# Swapping residues in an antibody Fv against a Dermabacter WXG100 protein

The target is a WXG100 family type VII secretion target from Dermabacter.

Target sequence: MMKGMDPGSVETMAGELESLAVSLRDTGSNAVNMVQSLEWAGEDRENFLAQLGTLAHAGDDNAARLGLLAENARGQVAEQRAASSAG

Starting Fv, with VH and VL each numbered sequentially: VH: QVQLVQSGAEVKKPGASVKVSCKASGYTFRVYFMHWVRQAPGQGLEWMGNIFPSNGNTNYAEKFKNRVTMTRDTSISTAYMELSRLRSDDTAVYYCARNYASYIFDYWGQGTLVTVSS VL: DIVMTQSPLSLPVTPGEPASISCRSSQNLADINGNTYLEWYLQKPGQSPQLLIYKVSNRASGVPDRFSGSGSGTDFTLKISRVEAEDVGVYYCFQDTYVPYTFGQGTKVEIK

Predicted structure:
Amino acid sequence: MMKGMDPGSVETMAGELESLAVSLRDTGSNAVNMVQSLEWAGEDRENFLAQLGTLAHAGDDNAARLGLLAENARGQVAEQRAASSAG
Amino acid sequence: QVQLVQSGAEVKKPGASVKVSCKASGYTFRVYFMHWVRQAPGQGLEWMGNIFPSNGNTNYAEKFKNRVTMTRDTSISTAYMELSRLRSDDTAVYYCARNYASYIFDYWGQGTLVTVSS
Amino acid sequence: DIVMTQSPLSLPVTPGEPASISCRSSQNLADINGNTYLEWYLQKPGQSPQLLIYKVSNRASGVPDRFSGSGSGTDFTLKISRVEAEDVGVYYCFQDTYVPYTFGQGTKVEIK
């Protein structure tokens, strides 16, 4: 709940969280894409991709949490505006 | 409120291509992976691949790698899945789904029935 | 490819009764950091699938607490403590630890 913060500041924070989420996913997917495009074959490649995939997964997990926090913050502002209008 | 609205049902002949669209609203489109999952009549779910809208990077299941192309247009918050060289066993409902955390699908489109028949 | 095997495939229930669905993977689903990306989805009749549980045991937003997930390694379970009429449909386990991502065959839960 974002009590004590004005709606404009909440929206700014939500946008920043989303930009960070995009950055994490950009980095992870670009890294995987780069390795997949190399002329490289064999067990060492597959092991490297599995390790890289694990790191990209962790980044995706954090990015999703940042996006969810942004979505929840925006949803709480909308609920507060609706409650104020009803009151 | 998150919504994923897909293009309408299609009937195709073997050898043709189909392009299904998925228009997103209610969230920041570029932030989340979009996944494509299909379901043949009376059967279970099958993951086809995904795309990250910010940079266009894709991952495809090996089964579809040579026939599928996933794209997006961020200016209209829309993802696309194109499947070429259609066969009768490609008859299925095709879903788009948004990633929530680590590729989990928290919002799904309504599905698009693609029928491939001679 | 990782094969996800569900049991049972059909599960007739009486409302108020508990239900339990097993999902077994052909490989350990924990990655090198110990994270396990195992989810449960419900597809109600005529609807798109909806997320119930992510990362083994976390309920998605809005999912009632009668749903719980557990397990590790290759063995996972979804439990419904008291089945309600609205819980009918096909339940799928899904792994997204390793590409290609794979669903189980589905378990059809229906009122008998």
């Amino acid at each position: 709940m974002m009590k004590g913060m004005d709606p404009g500041s909440v929206e700014t924070m939500a946008g920043e969280l989303e930009s960070l989420a995009v950055s994490l996913r950009d980095t992870g997917s670009n890294a995987v894409n780069m390795v997949q495009s190399l002329e490289w074959a064999g067990e060492d490649r597959e092991n490297f991709l599995a390790q890289l995939g694990t790191l990209a997964h962790a980044g995706d997990d954090n990015a999703a949490r940042l996006g969810l926090l942004a979505e929840n913050a925006r949803g709480q502002v909308a609920e507060q505006r609706a409650a104020s209008s009803a009151g | 409120q998150v919504q994923l609205v897909q293009s309408g049902a299609e009937v195709k002949k073997p050898g043709a291509s189909v392009k299904v669209s998925c228009k997103a609203s209610g969230y920041t489109f570029r932030v989340y992976f979009m996944h494509w999952v299909r379901q043949a009549p009376g059967q279970g779910l099958e993951w086809m691949g995904n795309i990250f809208p910010s940079n266009g990077n894709t991952n495809y299941a090996e089964k579809f790698k040579n026939r599928v192309t996933m794209t997006r247009d961020t200016s209209i918050s829309t993802a696309y899945m194109e499947l070429s060289r259609l066969r009768s066993d490609d008859t299925a409902v095709y879903y788009c789904a948004r990633n929530y955390a680590s590729y989990i699908f928290d919002y799904w489109g309504q599905g698009t029935l693609v029928t491939v028949s001679s | 490819d990782i094969v996800m095997t569900q049991s049972p495939l059909s599960l007739p229930v009486t409302p108020g009764e508990p239900a339990s669905i097993s999902c077994r993977s052909s490989q350990n689903l924990a990655d090198i950091n110990g994270n396990t990306y195992l989810e449960w989805y419900l597809q109600k009749p005529g609807q798109s699938p909806q997320l119930l549980i992510y990362k083994v045991s976390n309920r998605a937003s809005g999912v009632p607490d009668r749903f719980s997930g557990s397990g590790s390694g290759t063995d996972f379970t979804l439990k419904i403590s008291r089945v309600e009429a609205e819980d009918v449909g096909v339940y799928y386990c899904f792994q997204d630890t390793y590409v290609p991502y794979t669903f189980g065959q589905g378990t059809k839960v229906e009122i008998k």

All structures and outcomes here come from computation, not from experiment.

## Round 1: VL N33→L/D96→N/Y101→M

Problem: Is VL N33→L/D96→N/Y101→M predicted to bind worse than the starting design?

Solution: No, it is equivalent, so the start remains the running best. VL L33 still rests against target T54, and VL M101 gives up only a marginal contact with target H57. VL 96 bonds to that histidine through its backbone, which asparagine preserves.

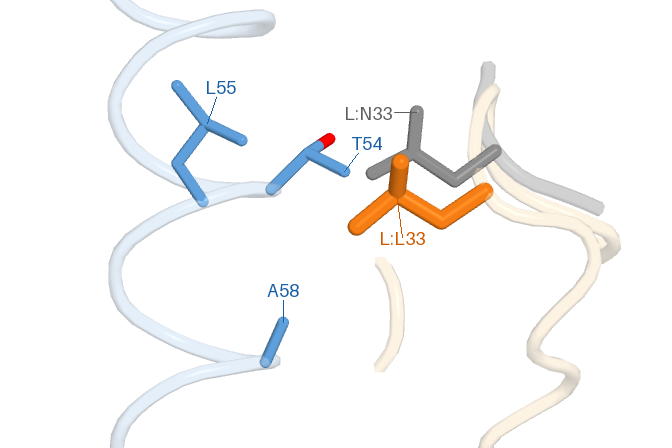
VL N33→L beside target T54, L55 and A58, with the old side chain gray, the new one orange and target residues blue. Only one of the repeated predictions is pictured each time, with dashes for its possible hydrogen bonds; only those that persist from model to model count as bonds in the text.

## Round 2: VH R98→K/A101→L/Y103→W

Problem: Does predicted binding get worse or better with VH R98→K/A101→L/Y103→W?

Solution: Worse, most likely, and the swaps are dropped. Originally VH Y103 lies against target H57 and D60, while VH R98 and A101 graze target E71 and A64, respectively. The variant cannot be placed reliably, so crowding by the larger side chains is only a guess.

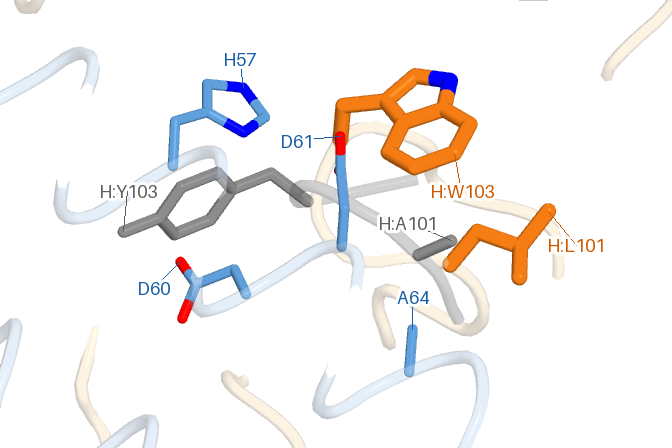
VH Y103→W/A101→L with target H57, D60, D61 and A64.

## Round 3: VL I32→S

Problem: Judge VL I32→S: does predicted binding drop?

Solution: No, it holds steady, and the swap is not kept. Isoleucine packs against target T54, whereas the small, polar serine hardly reaches it. That hydrophobic contact seems dispensable.

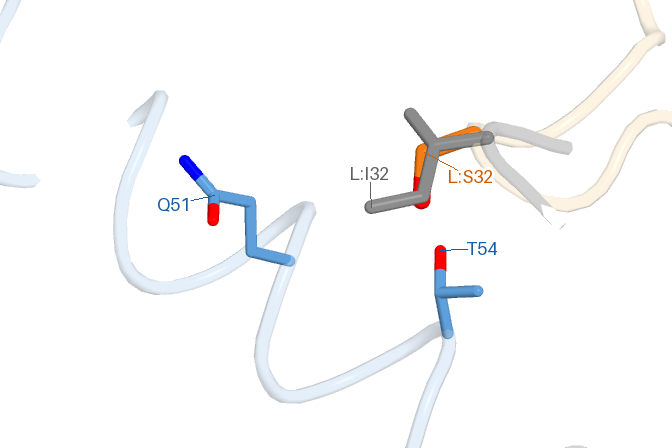
VL I32→S with target Q51 and T54.

## Round 4: VH F52→Y / VL N33→Q

Problem: Is VH F52→Y / VL N33→Q expected to bind worse than the running best?

Solution: Yes, it is worse, and is discarded. The VH 52 ring keeps target R25 and D26 but loses V22, and VH N55 loses its hydrogen bond to target D26. Neither VL Q33 nor VL I32 now sits snugly on target T54. Either swap could be responsible.

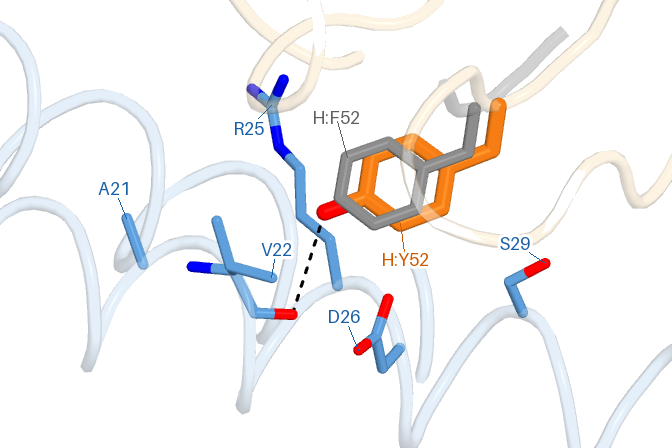
VH F52→Y with target V22, R25 and D26.

## Round 5: VH N55→Y / VL D31→Y/Y37→I

Problem: Does modelled binding get worse or better with VH N55→Y / VL D31→Y/Y37→I?

Solution: Far worse, most likely, so nothing is kept. Beforehand, VH N55 hydrogen-bonds to target D26, S29 and N30, while VL D31 and Y37 meet target T54 and H57. No dependable complex emerges afterward. Tyrosine probably cannot reproduce the compact amide's bonds, though the VL swaps may also hurt.

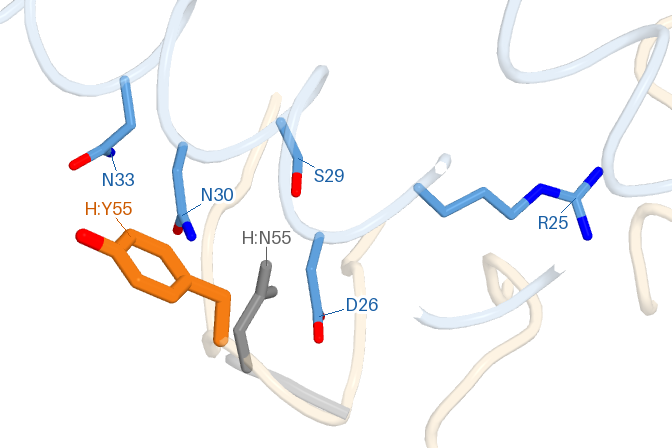
VH N55→Y, laid onto the earlier design's pose, with target D26, S29 and N30.

## Round 6: VH S54→N

Problem: Judge VH S54→N: does computed binding drop?

Solution: No, it holds steady, and serine stays. Asparagine preserves the hydrogen bond to target D26 and adds contact with target V22, but VL I32 and N33 slip off target T54. Gain and loss may cancel.

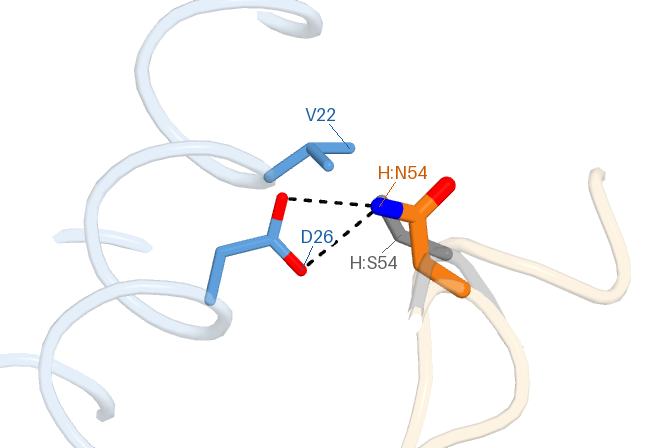
VH S54→N with target V22 and D26.

## Round 7: VH N57→D

Problem: Is VH N57→D predicted to bind worse than the running best?

Solution: Yes, it is far worse, and is rejected. The asparagine hydrogen-bonds to target S29, including its backbone, and N30, and leans on target N33. With aspartate, the binding arrangement becomes uncertain. The shapes are similar, so the likely causes are a lost hydrogen-bond donor and a new negative charge facing the helix that carries target D26.

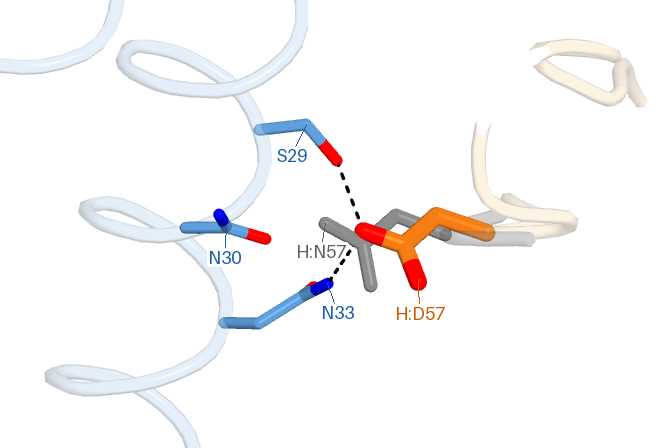
VH N57→D with target S29, N30 and N33.

## Round 8: VH Y32→N/F33→E / VL I32→S

Problem: Does predicted binding get worse or better with VH Y32→N/F33→E / VL I32→S?

Solution: Better, most likely, and this becomes the running best. The contacts do not explain why. VH 32 loses its hydrogen bond to target E71, and VH 33 trades packing against target R25 for a like charge near target D60. VH F52 shifts from target R25 and D26 to S29, and VH N55 settles against target D26. VL I32→S again loosens contact with target T54. It is neutral alone, which points toward the VH pair without separating them.

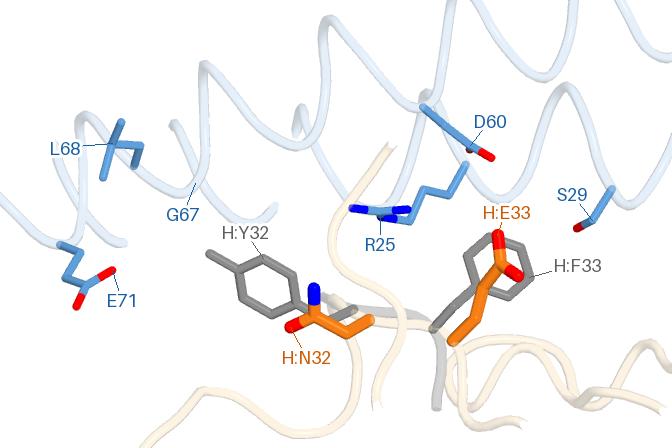
VH F33→E/Y32→N with target R25, D60 and E71.

## Round 9: VH S54→T / VL N33→L/Y98→D

Problem: Judge VH S54→T / VL N33→L/Y98→D: does expected binding drop?

Solution: Yes, it drops, and the swaps are set aside. VH T54 still bonds to target D26 and VL L33 still meets target T54, but VL 98 loses its ring's contact with target A50. Hydrogen bonds from VH N59 to target Q36 and VL Y37 to target D61 also vanish. These losses apparently outweigh gains that include a salt bridge from VH R98 to target E71.

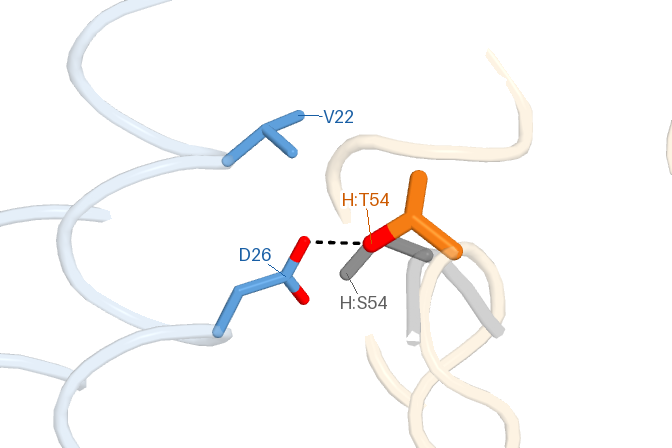
VH S54→T with target V22 and D26.

## Round 10: VH N55→E/N99→L / VL D96→N

Problem: Is VH N55→E/N99→L / VL D96→N modelled as binding worse than the running best?

Solution: Yes, it is far worse, and is not kept. No trustworthy structure results. VH N99 only brushes target R25 beforehand, and VL D96→N keeps its bond to target H57 in round 1. Suspicion therefore falls, without proof, on VH E55, an acid replacing a hydrogen-bond donor beside target D26.

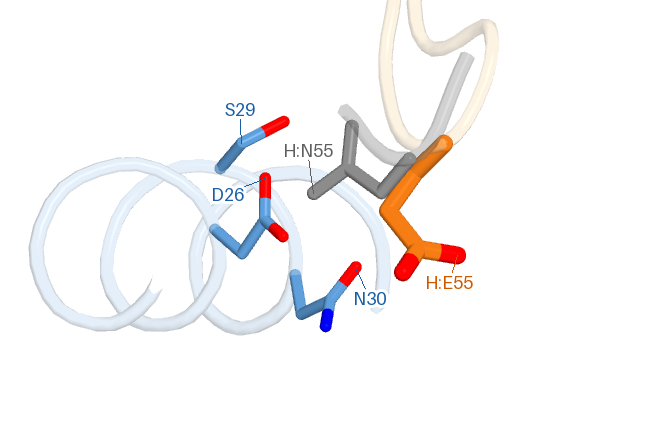
VH N55→E with target D26, S29 and N30.

## Round 11: VL D96→T

Problem: Does computed binding get worse or better with VL D96→T?

Solution: Most likely neither, so the running best stands. The backbone bond to target H57 survives the change of side chain. VH F52 and Y103 gain contact with target R25 and H57, respectively, while VH N59 loses its bond to target Q36.

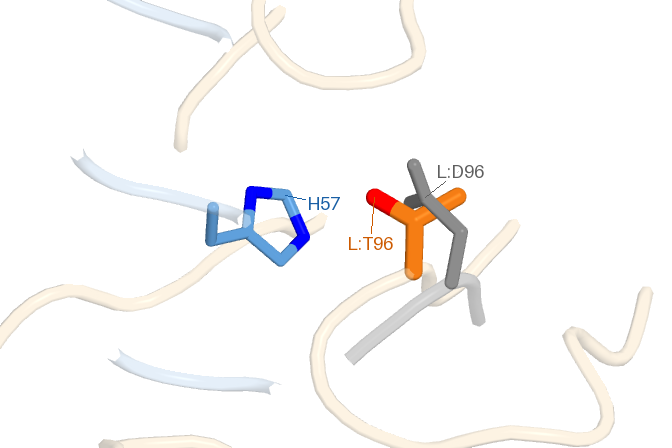
VL D96→T with target H57.

## Round 12: VL D31→Y

Problem: Judge VL D31→Y: does predicted binding drop?

Solution: Yes, it drops, and aspartate stays. Tyrosine keeps the contact with target T54, reaches target H57 and hydrogen-bonds to the backbone of target G53 and T54. VL N33 loses its hold on target T54, but the otherwise richer contacts do not explain the decline.

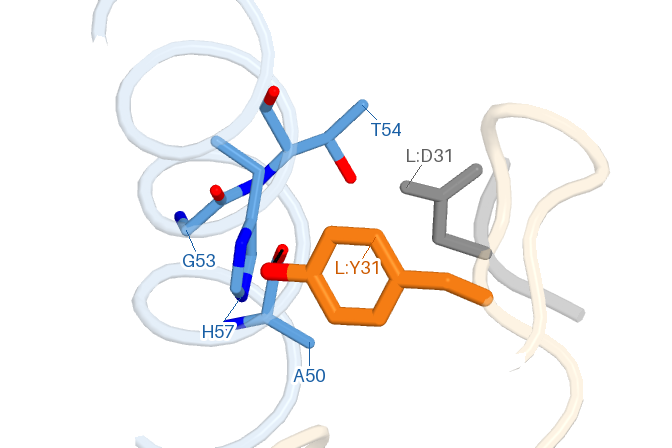
VL D31→Y with target G53, T54 and H57.

## Round 13: VH I104→R / VL D96→T

Problem: Is VH I104→R / VL D96→T expected to bind worse than the running best?

Solution: No, it is better, and both swaps carry forward. VL T96 retains the backbone bond to target H57 and is neutral alone, so the arginine appears to make the difference. Neither residue at VH 104 touches the target consistently. Longer-range attraction to acidic target D60 and D61 is one possible reason.

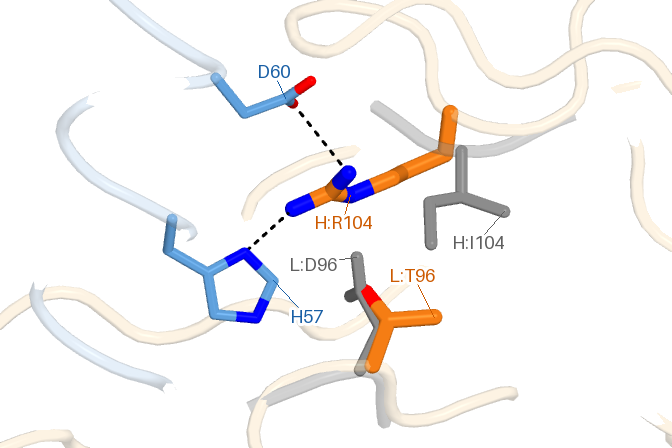
VL D96→T and VH I104→R with target H57 and D60.

## Round 14: VH R30→T/V31→Y

Problem: Does modelled binding get worse or better with VH R30→T/V31→Y?

Solution: Most likely neither, and the pair is left behind. VH Y31 keeps valine's contacts and adds a hydrogen bond to target E18, but VH T28 loses its own bond there. The shorter VH T30 only skims target V22. It looks like an even trade.

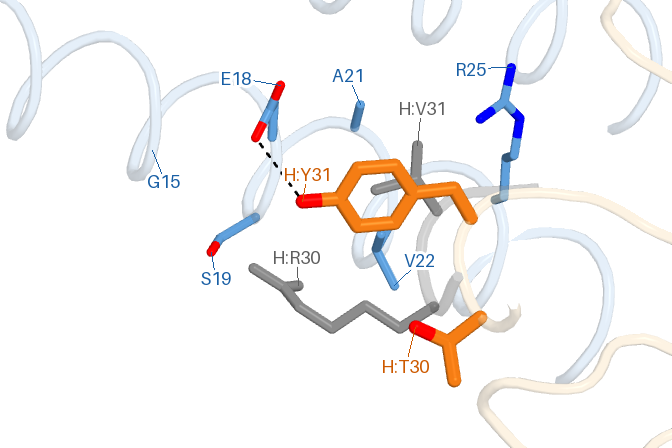
VH V31→Y/R30→T with target E18, V22 and R25.

## Round 15: VH R30→G/R104→N / VL N33→R

Problem: Judge VH R30→G/R104→N / VL N33→R: does computed binding drop?

Solution: Yes, it drops, and none is adopted. VH G30 gives up most contact with target V22, while VL R33 keeps target T54 and adds A58. VH 104 still makes no stable contact but loses its positive charge. A cost there would fit round 13, although it is not isolated.

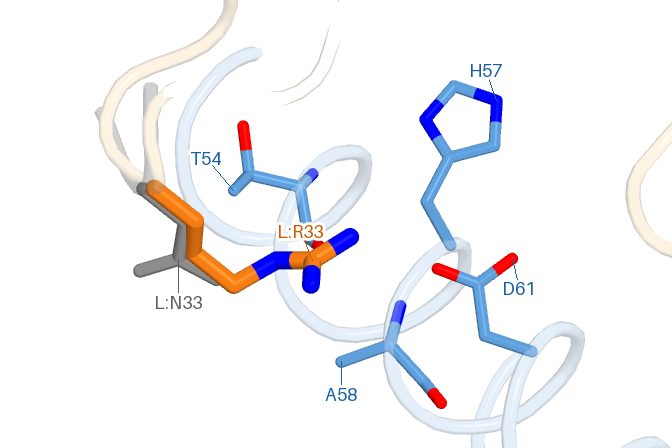
VL N33→R with target T54, H57 and A58.

## Round 16: VH F52→L/N55→Q/A101→L

Problem: Is VH F52→L/N55→Q/A101→L predicted to bind worse than the running best?

Solution: Yes, it is far worse, and is discarded. Its placement is too uncertain to read contacts from. The swaps remove a ring lying on target R25 and S29, lengthen the amide bonded to target D26, S29 and N30, and add bulk near target A64. Any could contribute.

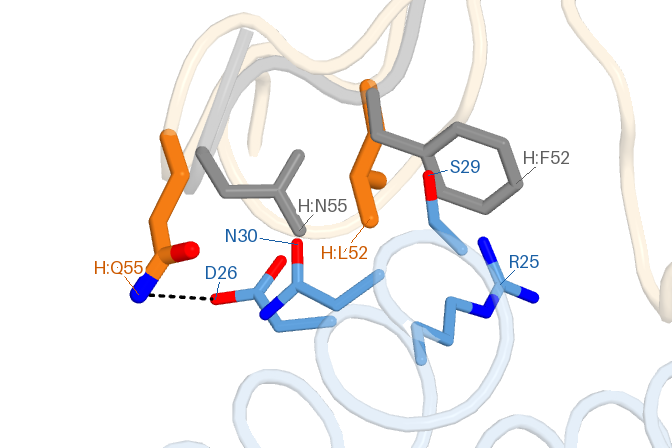
VH N55→Q/F52→L with target R25, D26, S29 and N30.

## Round 17: VH A101→G

Problem: Does expected binding get worse or better with VH A101→G?

Solution: Better, most likely, and glycine is kept. Like alanine, it only grazes target R25, D60 and A64. However, VH N99 now hydrogen-bonds to target D60 and VH Y100 to target E71, and VL Y37 presses against target D61. Removing the methyl group may give the loop room or flexibility to seat its neighbours.

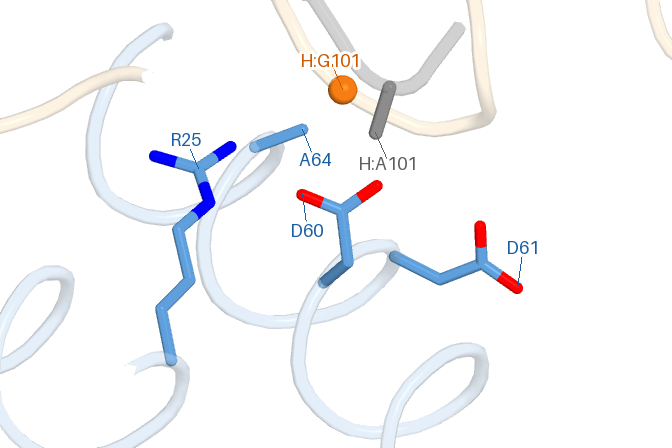
VH A101→G with target R25, D60, D61 and A64.

## The resulting design

The overall best carries VH Y32→N/F33→E/A101→G/I104→R and VL I32→S/D96→T, and is predicted to bind far better than the start.

Final sequence: VH: QVQLVQSGAEVKKPGASVKVSCKASGYTFRVNEMHWVRQAPGQGLEWMGNIFPSNGNTNYAEKFKNRVTMTRDTSISTAYMELSRLRSDDTAVYYCARNYGSYRFDYWGQGTLVTVSS VL: DIVMTQSPLSLPVTPGEPASISCRSSQNLADSNGNTYLEWYLQKPGQSPQLLIYKVSNRASGVPDRFSGSGSGTDFTLKISRVEAEDVGVYYCFQTTYVPYTFGQGTKVEIK

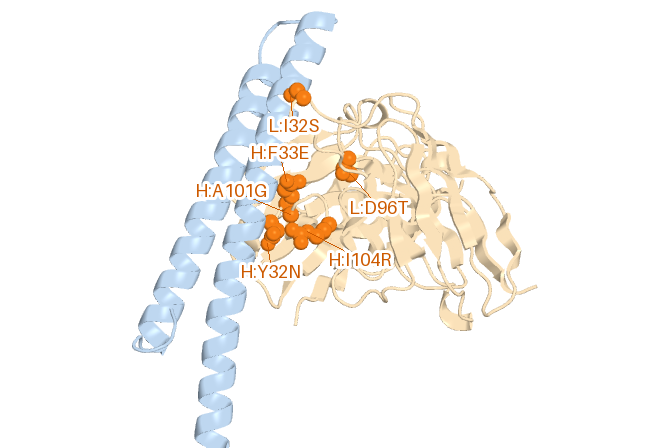
The whole final complex, with the target pale blue, the binder pale orange and side chains that differ from the start as orange spheres.

## What this target wants

The predictions favor short, neutral amides at VH 55 and 57, bonding to the target's D26, S29 and N30 patch, with phenylalanine alongside at VH 52. Every variant replacing either asparagine fares far worse, although only VH N57→D is tested alone.

They also favor glycine at VH 101 and arginine at VH 104, with polar VH N99, Y100 and S102 bonding to target D60, E71 and D61. Tyrosines at VH 103, VL 37 and VL 101 surround target H57, while VH T28, R30 and V31 cover target E18 to V22. VH N32 and E33 are supported only as a pair, and VH 54, VL 32 and VL 96 tolerate modest polar replacements.

The swaps to avoid are aspartate at VH 57 and tyrosine at VL 31 and, less certainly, any replacement of VH N55, leucine at VH 101 and loss of the VL Y98 ring. Extra contacts alone do not ensure better predicted binding.